User: The target is the large ribosomal subunit protein uL23 from a Candidatus Aenigmatarchaeota archaeon, and the binder is an antibody Fv.

Target sequence: MAEAVKREKSAAKKVTKAASDKKKSSLPPLTNPWTILQYPHLTEKSIGLVESKNTLVFVVDPRMNKKQVKWAVEHAFSVRVTNVNVLNDRKNRKRAFVTLAKENNALDIATRLGMI

Starting binder: VH: EVQLQQSGPELVQPGASVKISCKTSGYSISYYAIHWVKQSHGKSLEWIGGISAGFNKISYKQSFKDKATLTVDKSSSTAYMELNSLTSEDSAVYYCATNGLKYWGQGTLVTVSA VL: DILLTQSPAILSVSPGERVSFSCRASQSILVFLHWFQQRINGSPRLLIEYASVLASGIPSRFSGSGSGTDFTLTINSVESEDIADYYCQQNYKLPYTFGSGTKLEIK

A model of the two together, with the target as the first chain:
């Protein structure tokens, strides 16, 4: 009885998550992270964050959330992301501040973005 | 529009040095590294090194560490590469490029007289 | 250093034919493989970035595919203006490296 109830609750959560995944899968597929990551946001401040905070700043698709941005950076660069903060600027662009885990060096990613 | 304008061709004698310029426009030179690439006649492209004014970093391919010196003058938005102790093996076209290798200069032919 | 091996060294095709260029990396470079065209006496010109993204101003007959170690540039219908050398290049890890190139000839 208790195990069956546990399995039903787990199945209900799985069904809800599967339905959510179905809705997202009807959008353009997330097979290319570069559809989310539009370009690096380049200012003296954002360039400084690479070394000081192990953090990259991207302009991203405004429709995307923190989880989708995290997914995109992790898959595009094969890194682990510990934090994503987002803000919308006055030009309706979404900026994402993406902090890498300490085992990953944001400077290596800056190389791949042409910043080095 | 990003533009990279390189200095003109150089004809030099063995043992001399040459300094090639790469003037940039259409972006802040602090945003992207300037990369230098060698192409000997009829051969592939070879990365020499890159200089990032924004990160204050210079990187060289190991084989060019003692051959090339990269600098940037932010006030004139110009990158430079100096090649020292020239030999016939240094005769090539040299390119600057930026935003990774997305935008390229027109190339500078360096000919070291035999 | 990451070695990029291009094959074949020379491709000779007729106008209108489909042609494919191969580039293999000595280790995984994810999608950090870019394709360049260089016409005689010209600077390299970016065709494809990040393995499959068509660069601005490049005709749609060019396409790229692959990830990891195996990459392909394709021209679906070759035109006479496509006579050039083609290079792959990786920026996954310094030093940047180039393939040895493939020369495209039109019969």
């Amino acid at each position: 009885m208790a195990e069956a109830v546990k399995r039903e609750k787990s199945a209900a959560k799985k069904v809800t998550k599967a339905a959510s995944d179905k809705k997202k899968s009807s959008l353009p597929p997330l097979t290319n992270p570069w559809t989310i990551l539009q370009y690096p946001h380049l200012t003296e401040k954002s360039i400084g964050l690479v070394e000081s905070k192990n953090t990259l700043v991207f302009v991203v698709d405004p429709r995307m959330n923190k989880k989708q941005v995290k997914w995109a950076v992790e898959h595009a660069f094969s890194v682990r992301v510990t934090n994503v903060n987002v803000l919308n600027d006055r030009k309706n662009r979404k900026r994402a501040f993406v902090t890498l885990a300490k085992e990953n060096n944001a400077l290596d990613i800056a190389t791949r973005l042409g910043m080095i | 529009e990003v533009q990279l304008q390189q200095s003109g061709p150089e004809l030099v004698q063995p043992g001399a040095s040459v300094k090639i310029s790469c003037k940039t426009s259409g972006y802040s030179i602090s945003y992207y590294a300037i990369h230098w690439v060698k192409q000997s006649h009829g051969k592939s492209l070879e990365w020499i090194g890159g200089i990032s004014a924004g990160f204050n970093k210079i990187s060289y391919k190991q084989s060019f560490k003692d051959k090339a010196t990269l600098t940037v003058d932010k006030s004139s938005s110009t990158a430079y590469m100096e090649l020292n102790s020239l030999t016939s093996e240094d005769s090539a076209v040299y390119y600057c490029a930026t935003n990774g290798l997305k935008y390229w200069g027109q190339g500078t032919l360096v000919t070291v007289s035999a | 250093d990451i070695l990029l091996t291009q094959s074949p060294a020379i491709l000779s095709v007729s106008p209108g034919e489909r042609v494919s260029f191969s580039c293999r990396a000595s280790q995984s470079i994810l999608v950090f493989l870019h394709w360049f065209q260089q016409r005689i006496n010209g600077s390299p010109r970016l065709l494809i970035e990040y393995a499959s993204v068509l660069a601005s101003g490049i005709p749609s007959r060019f396409s790229g595919s692959g990830s990891g170690t195996d990459f392909t540039l394709t021209i679906n219908s070759v035109e006479s203006e496509d006579i050039a050398d083609y290079y792959c290049q990786q920026n996954y890890k310094l030093p940047y490296t180039f393939g040895s190139g493939t020369k495209l000839e039109i019969k």

Where does the antibody sit?

Advisor: It covers the target's last helix and tail, from Leu107 to Ile116. Heavy-chain loops also reach the target patch from Leu42 to Glu51, while light-chain loops meet target Trp34 and Phe77. Numbering is sequential within each chain. Nothing here rests on measurement; every structure and outcome is predicted. Each round is compared with the parent sequence, meaning the best design so far.

User: Tell me if heavy-chain Ser52→Gln compromises binding.

Advisor: Yes, predicted binding is compromised. The serine hydrogen-bonds to the backbone of target Met115 and rests against Ile116. With glutamine, no reliable pose emerges, so I can only infer that the longer side chain fits poorly this close to the tail.

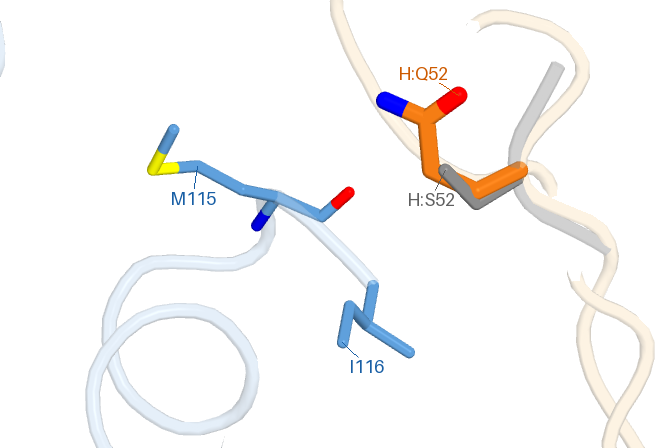
Heavy-chain Ser52→Gln overlaid on the parent pose, with the old side chain gray, the new one orange, and target Met115 and Ile116 blue. The close-ups each come from a single predicted structure, whose polar contacts are dashed; the text follows the consensus of the predictions, so the two can differ.

User: Is heavy-chain Lys57→Arg an upgrade over the parent sequence for binding?

Advisor: Yes, it's a predicted upgrade, and it carries forward. Lysine has no lasting contact, whereas arginine forms a salt bridge with target Glu51 and lies against Leu107. Its longer reach and broad charged group plausibly make this possible. The pose also shifts: the backbone hydrogen bond to target Gly114 passes from heavy-chain Ala33 to heavy-chain Gly100, and light-chain Tyr50 and Tyr96 gain hydrogen bonds to the target backbone at Arg112 and Ile116, respectively.

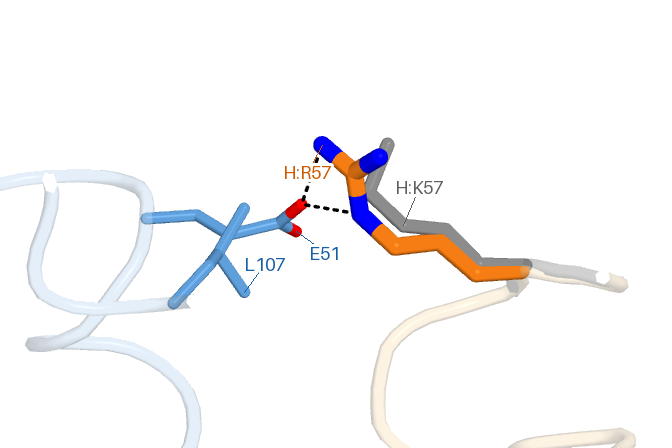
Heavy-chain Lys57→Arg in the new pose, with target Glu51 and Leu107.

User: Any binding penalty from heavy-chain Arg57→Ser?

Advisor: Yes, a large predicted penalty. The variant has no dependable placement on the target. Serine is short and uncharged, so it presumably cannot replace arginine's salt bridge to target Glu51 or its contact with Leu107.

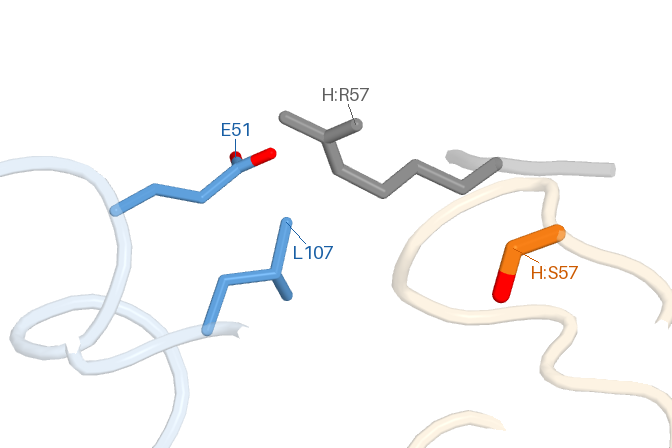
Heavy-chain Arg57→Ser, with target Glu51 and Leu107.

User: If light-chain Tyr92→Leu went into the binder, would the complex be more or less stable?

Advisor: Far less stable, as modelled. Tyr92 lies against target Arg112 and hydrogen-bonds to it through its own backbone, while the leucine variant yields no trustworthy pose. Leucine keeps that backbone, so the likely trouble is its aliphatic side chain, which offers little to arginine's charged end.

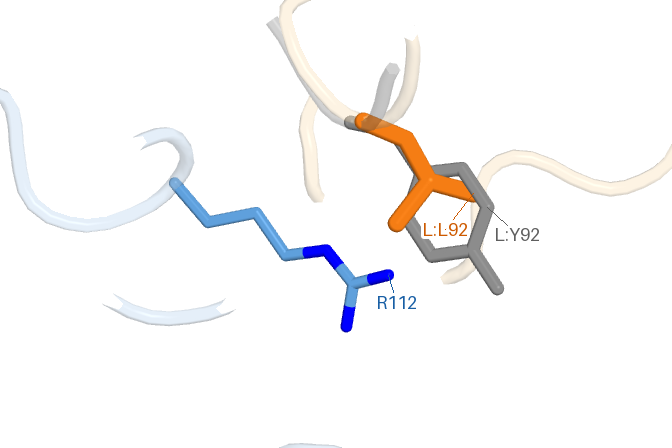
Light-chain Tyr92→Leu overlaid on the parent pose, with target Arg112.

User: Would the light-chain Phe32→Trp variant outcompete the parent sequence for the target?

Advisor: No, the prediction is that it would lose. Phenylalanine nestles against target Trp34, Phe77 and Arg112. Tryptophan keeps the aromatic neighbours, trades Arg112 for Leu113 and hydrogen-bonds to the backbone of target Ala76. But the pose moves, heavy-chain Arg57 loses its salt bridge, and heavy-chain His35 and light-chain Tyr50 lose hydrogen bonds to the target backbone. Fitting the larger ring may cost more elsewhere than it gains locally.

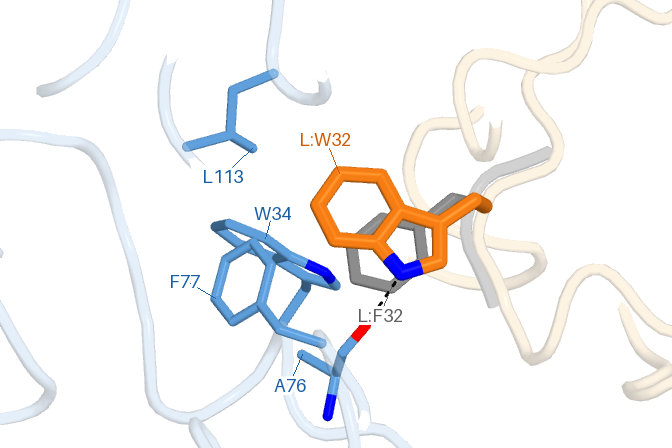
Light-chain Phe32→Trp in the new pose, with target Trp34, Ala76, Phe77 and Leu113.

User: Is binding preserved, improved, or reduced following light-chain Ser52→Asp?

Advisor: Reduced, in the prediction. Neither residue touches the target consistently, so local contacts don't explain it. The effect may be indirect: the pose shifts, and hydrogen bonds from heavy-chain His35 to target Ile116 and from light-chain Tyr50 to target Arg112 disappear.

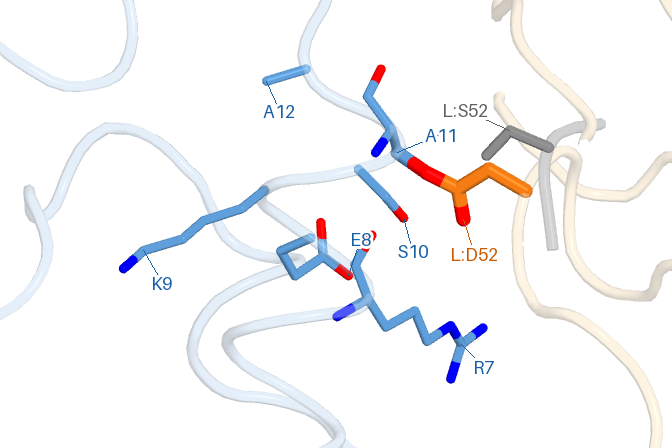
Light-chain Ser52→Asp, with target residues Arg7 through Ala12.

User: Tell me if light-chain Phe32→Tyr compromises binding.

Advisor: Yes, it is predicted to. Tyrosine keeps phenylalanine's contacts with target Trp34, Phe77 and Arg112 and adds a hydrogen bond to the backbone of Ala76, so the contacts show no obvious cause. As with tryptophan, a larger ring system bearing a polar group may suit this greasy patch less well, even with an extra hydrogen bond.

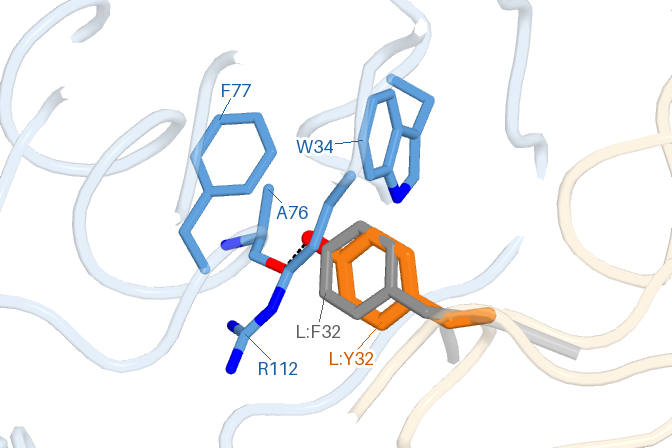
Light-chain Phe32→Tyr, with target Trp34, Ala76, Phe77 and Arg112.

User: Is heavy-chain Gly54→Asn an upgrade over the parent sequence?

Advisor: No, it's a computed downgrade. Glycine just grazes target Ile47, and asparagine finds no regular partner. In the shifted pose, heavy-chain Arg57 gains a salt bridge with target Asp108, but heavy-chain Phe55 leaves target Val50 and heavy-chain His35 loses its hydrogen bond to target Ile116. The loop may depend on glycine's small size or flexibility.

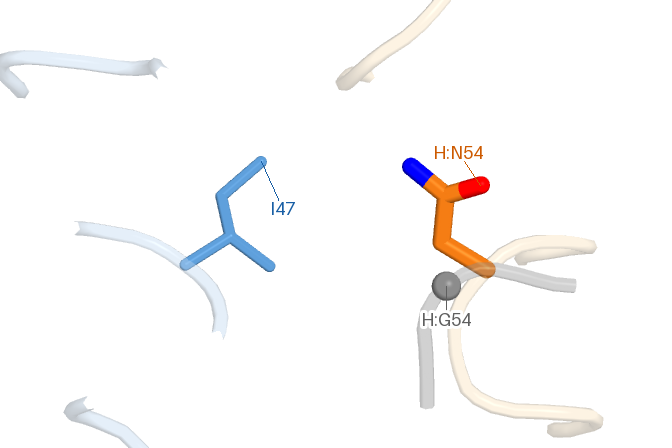
Heavy-chain Gly54→Asn, with target Ile47.

User: Any binding penalty from light-chain Asn91→Ser?

Advisor: None; it's a large predicted bonus, and the mutation joins the parent sequence. Serine keeps asparagine's hydrogen bond to the backbone of target Arg112 and also fits against that residue, suggesting that a smaller side chain allows closer seating. As the pose adjusts, heavy-chain Tyr31 reaches target Glu44 and heavy-chain Arg57 reaches target Ile116. Light-chain Tyr50 exchanges its hydrogen bond to target Arg112 for contact with Leu113.

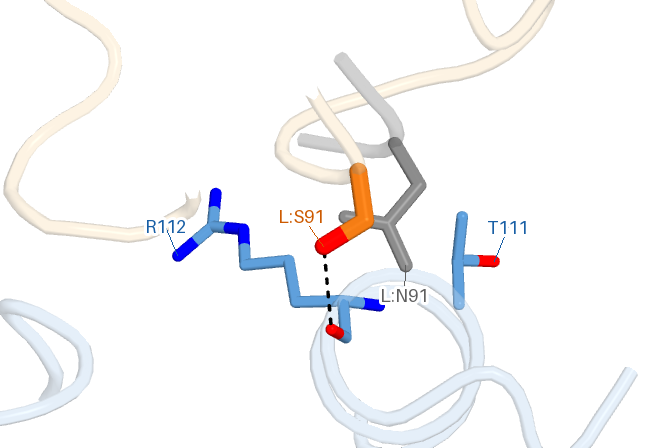
Light-chain Asn91→Ser, with target Thr111 and Arg112.

User: With light-chain Tyr92→Asp in the binder, would the complex be more or less stable?

Advisor: More stable by prediction, so this mutation is kept too. Tyrosine's packing and backbone hydrogen bond with target Arg112 give way to a salt bridge. That apparently outweighs the like charge of light-chain Lys93, now close to the same arginine. An aromatic ring and a carboxylate can each attract arginine's charged group, which may explain why leucine serves poorly here.

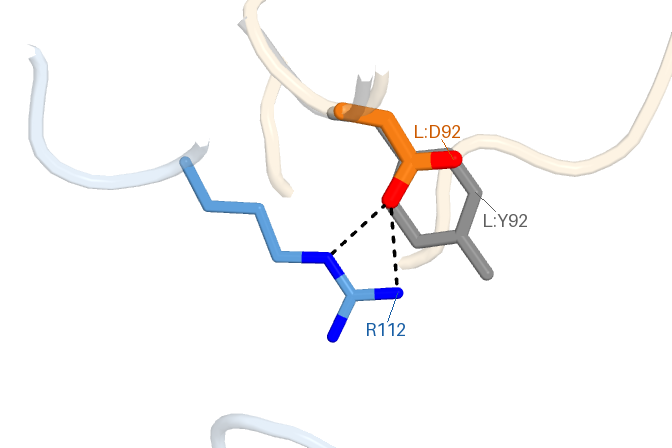
Light-chain Tyr92→Asp, with target Arg112.

User: Would the heavy-chain Ser28→Asp variant outcompete the parent sequence?

Advisor: Plausibly not; they look evenly matched in the predictions. Neither serine nor aspartate holds a contact with the target, so the added charge seems to have no partner. Serine stays.

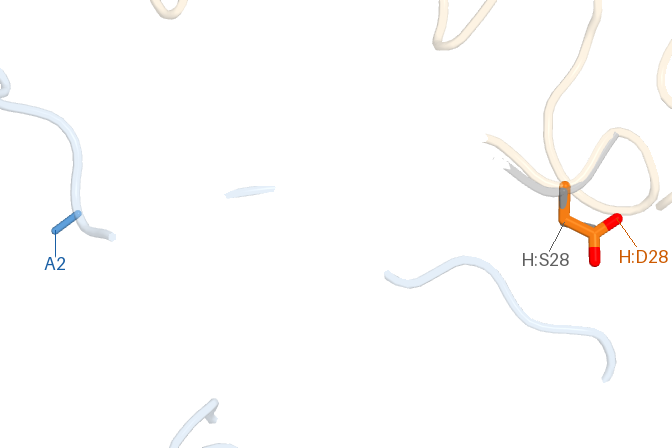
Heavy-chain Ser28→Asp, with target Ala2.

User: Is binding preserved, improved, or reduced following heavy-chain Gly26→Asp?

Advisor: Preserved, as computed. This position stays off the interface with either residue, and the parent sequence is unchanged.

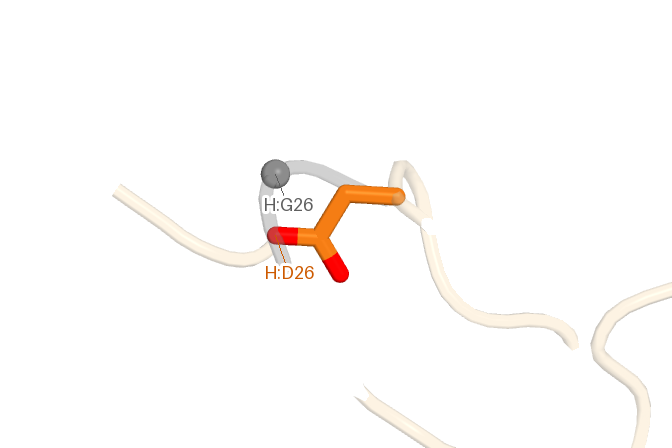
Heavy-chain Gly26→Asp, with no target residue near enough to draw.

User: Tell me if light-chain Ser91→Asp compromises binding.

Advisor: Yes, predicted binding is severely compromised. Serine's hydrogen bond and close fit with target Arg112 vanish, and aspartate only brushes Thr111 and Arg112. An acid near arginine might sound attractive, but this position engages the target's backbone. A charged carboxylate cannot donate a hydrogen bond to a backbone carbonyl and is probably costly to bury there.

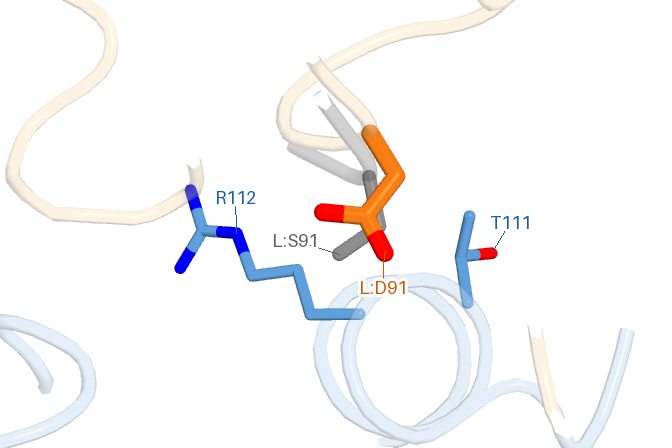
Light-chain Ser91→Asp, with target Thr111 and Arg112.

User: Is light-chain Phe32→Pro an upgrade for binding?

Advisor: No, it's a steep predicted downgrade. Proline keeps none of the ring's contacts with target Trp34, Phe77 and Arg112. The pose shifts, breaking the salt bridge from heavy-chain Arg57 to target Glu51. Proline likely leaves the aromatic patch uncovered and may distort the loop as well.

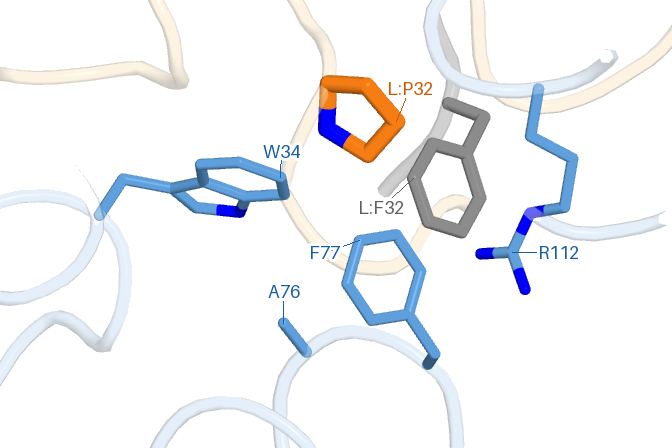
Light-chain Phe32→Pro, with target Trp34, Ala76, Phe77 and Arg112.

User: Any binding penalty from light-chain Tyr96→Arg?

Advisor: Yes, a penalty is expected. Both residues hydrogen-bond to the backbone of target Thr111, so that bond doesn't explain the difference. Contacts along the target's tail rearrange: heavy-chain Tyr32 and Ala33 gain some, while heavy-chain His35 loses its hydrogen bond to target Gly114 and heavy-chain Ser52 leaves target Ile116. A flexible, charged side chain may support this region less well than a neutral ring.

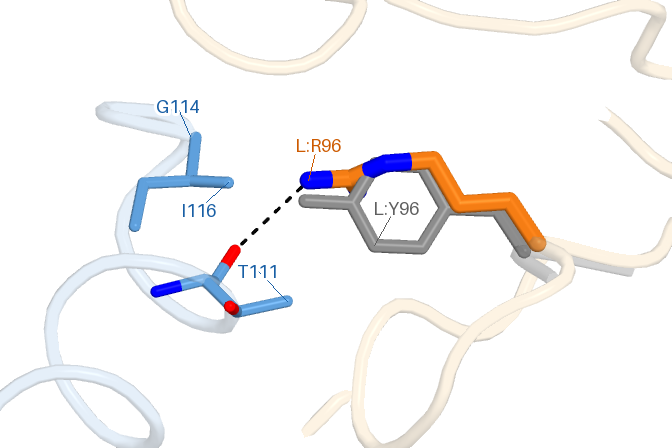
Light-chain Tyr96→Arg, with target Thr111, Gly114 and Ile116.

User: If heavy-chain Arg57→Pro went in, would the complex be more or less stable?

Advisor: Much less stable, according to the prediction. Proline loses the salt bridge to target Glu51 and the packing against Leu107 and Ile116. The pose changes too, drawing heavy-chain Tyr31 away from target Glu44 and Ile47. Like serine, proline seems to lack the reach and charge that this position uses.

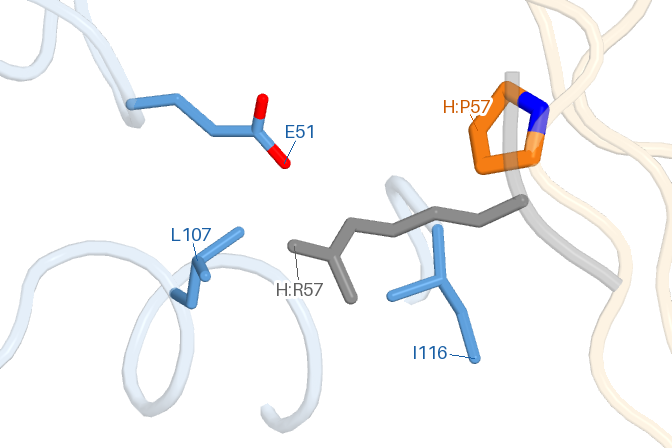
Heavy-chain Arg57→Pro, with target Glu51, Leu107 and Ile116.

User: Would the light-chain Ser91→Glu variant outcompete the parent sequence?

Advisor: No, it is predicted to lose by a wide margin. Glutamate merely skims target Thr111, Arg112 and Gly114, without serine's hydrogen bond, and the altered pose takes heavy-chain Arg57 off target Leu107. A longer acid does not rescue the fit, which supports a preference for something small and neutral.

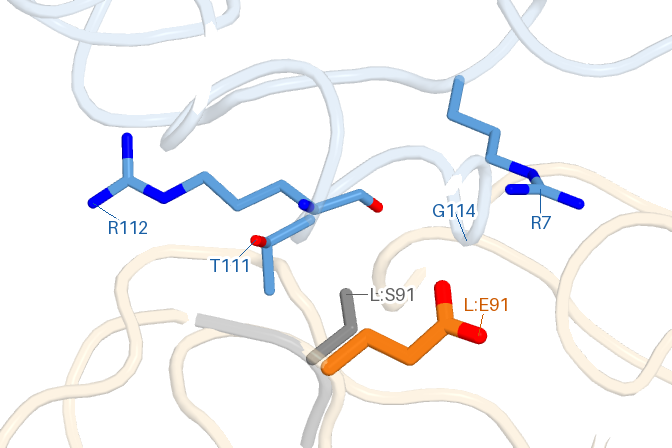
Light-chain Ser91→Glu, with target Arg7, Thr111, Arg112 and Gly114.

User: Which design comes out best overall?

Advisor: The one carrying heavy-chain Lys57→Arg + light-chain Asn91→Ser + light-chain Tyr92→Asp. Its predicted binding is far better than the starting binder's, and its interface is modelled with confidence.

Final binder: VH: EVQLQQSGPELVQPGASVKISCKTSGYSISYYAIHWVKQSHGKSLEWIGGISAGFNRISYKQSFKDKATLTVDKSSSTAYMELNSLTSEDSAVYYCATNGLKYWGQGTLVTVSA VL: DILLTQSPAILSVSPGERVSFSCRASQSILVFLHWFQQRINGSPRLLIEYASVLASGIPSRFSGSGSGTDFTLTINSVESEDIADYYCQQSDKLPYTFGSGTKLEIK

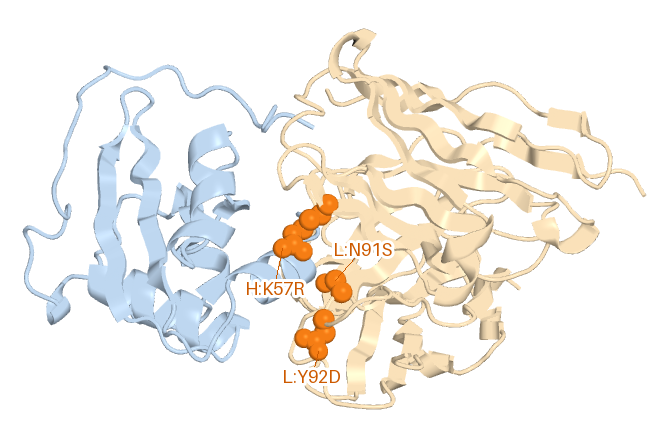
The whole final complex, with the target pale blue, the binder pale orange, and side chains that differ from the start as orange spheres.

User: What does this target want from a binder?

Advisor: The predictions favor different chemistry for the backbone and side chain of target Arg112: a small, neutral hydrogen-bonding serine at light-chain 91, and a salt-bridging aspartate at light-chain 92. They also favor arginine at heavy-chain 57, which pairs with target Glu51 while lying against Leu107 and Ile116. Against target Trp34 and Phe77, plain phenylalanine fares best among the residues tried at light-chain 32.

Around the target's last helix and tail, the preference is to keep heavy-chain Ser52 and light-chain Tyr96, along with heavy-chain Gly54 nearby. Heavy-chain His35 and Gly100 hydrogen-bond to the tail's backbone, and heavy-chain Tyr31 and Phe55 cover the hydrophobic surface around target Ile47, although no round tests those positions.

The predictions argue against acids at light-chain 91 or 52, leucine at light-chain 92, arginine at light-chain 96, and proline or larger aromatics at light-chain 32. They likewise disfavor serine or proline at heavy-chain 57 and the bulkier amides tried at heavy-chain 52 and 54. Acids off the interface at heavy-chain 26 and 28 bring no gain; added charge is favored where it meets an oppositely charged target side chain directly.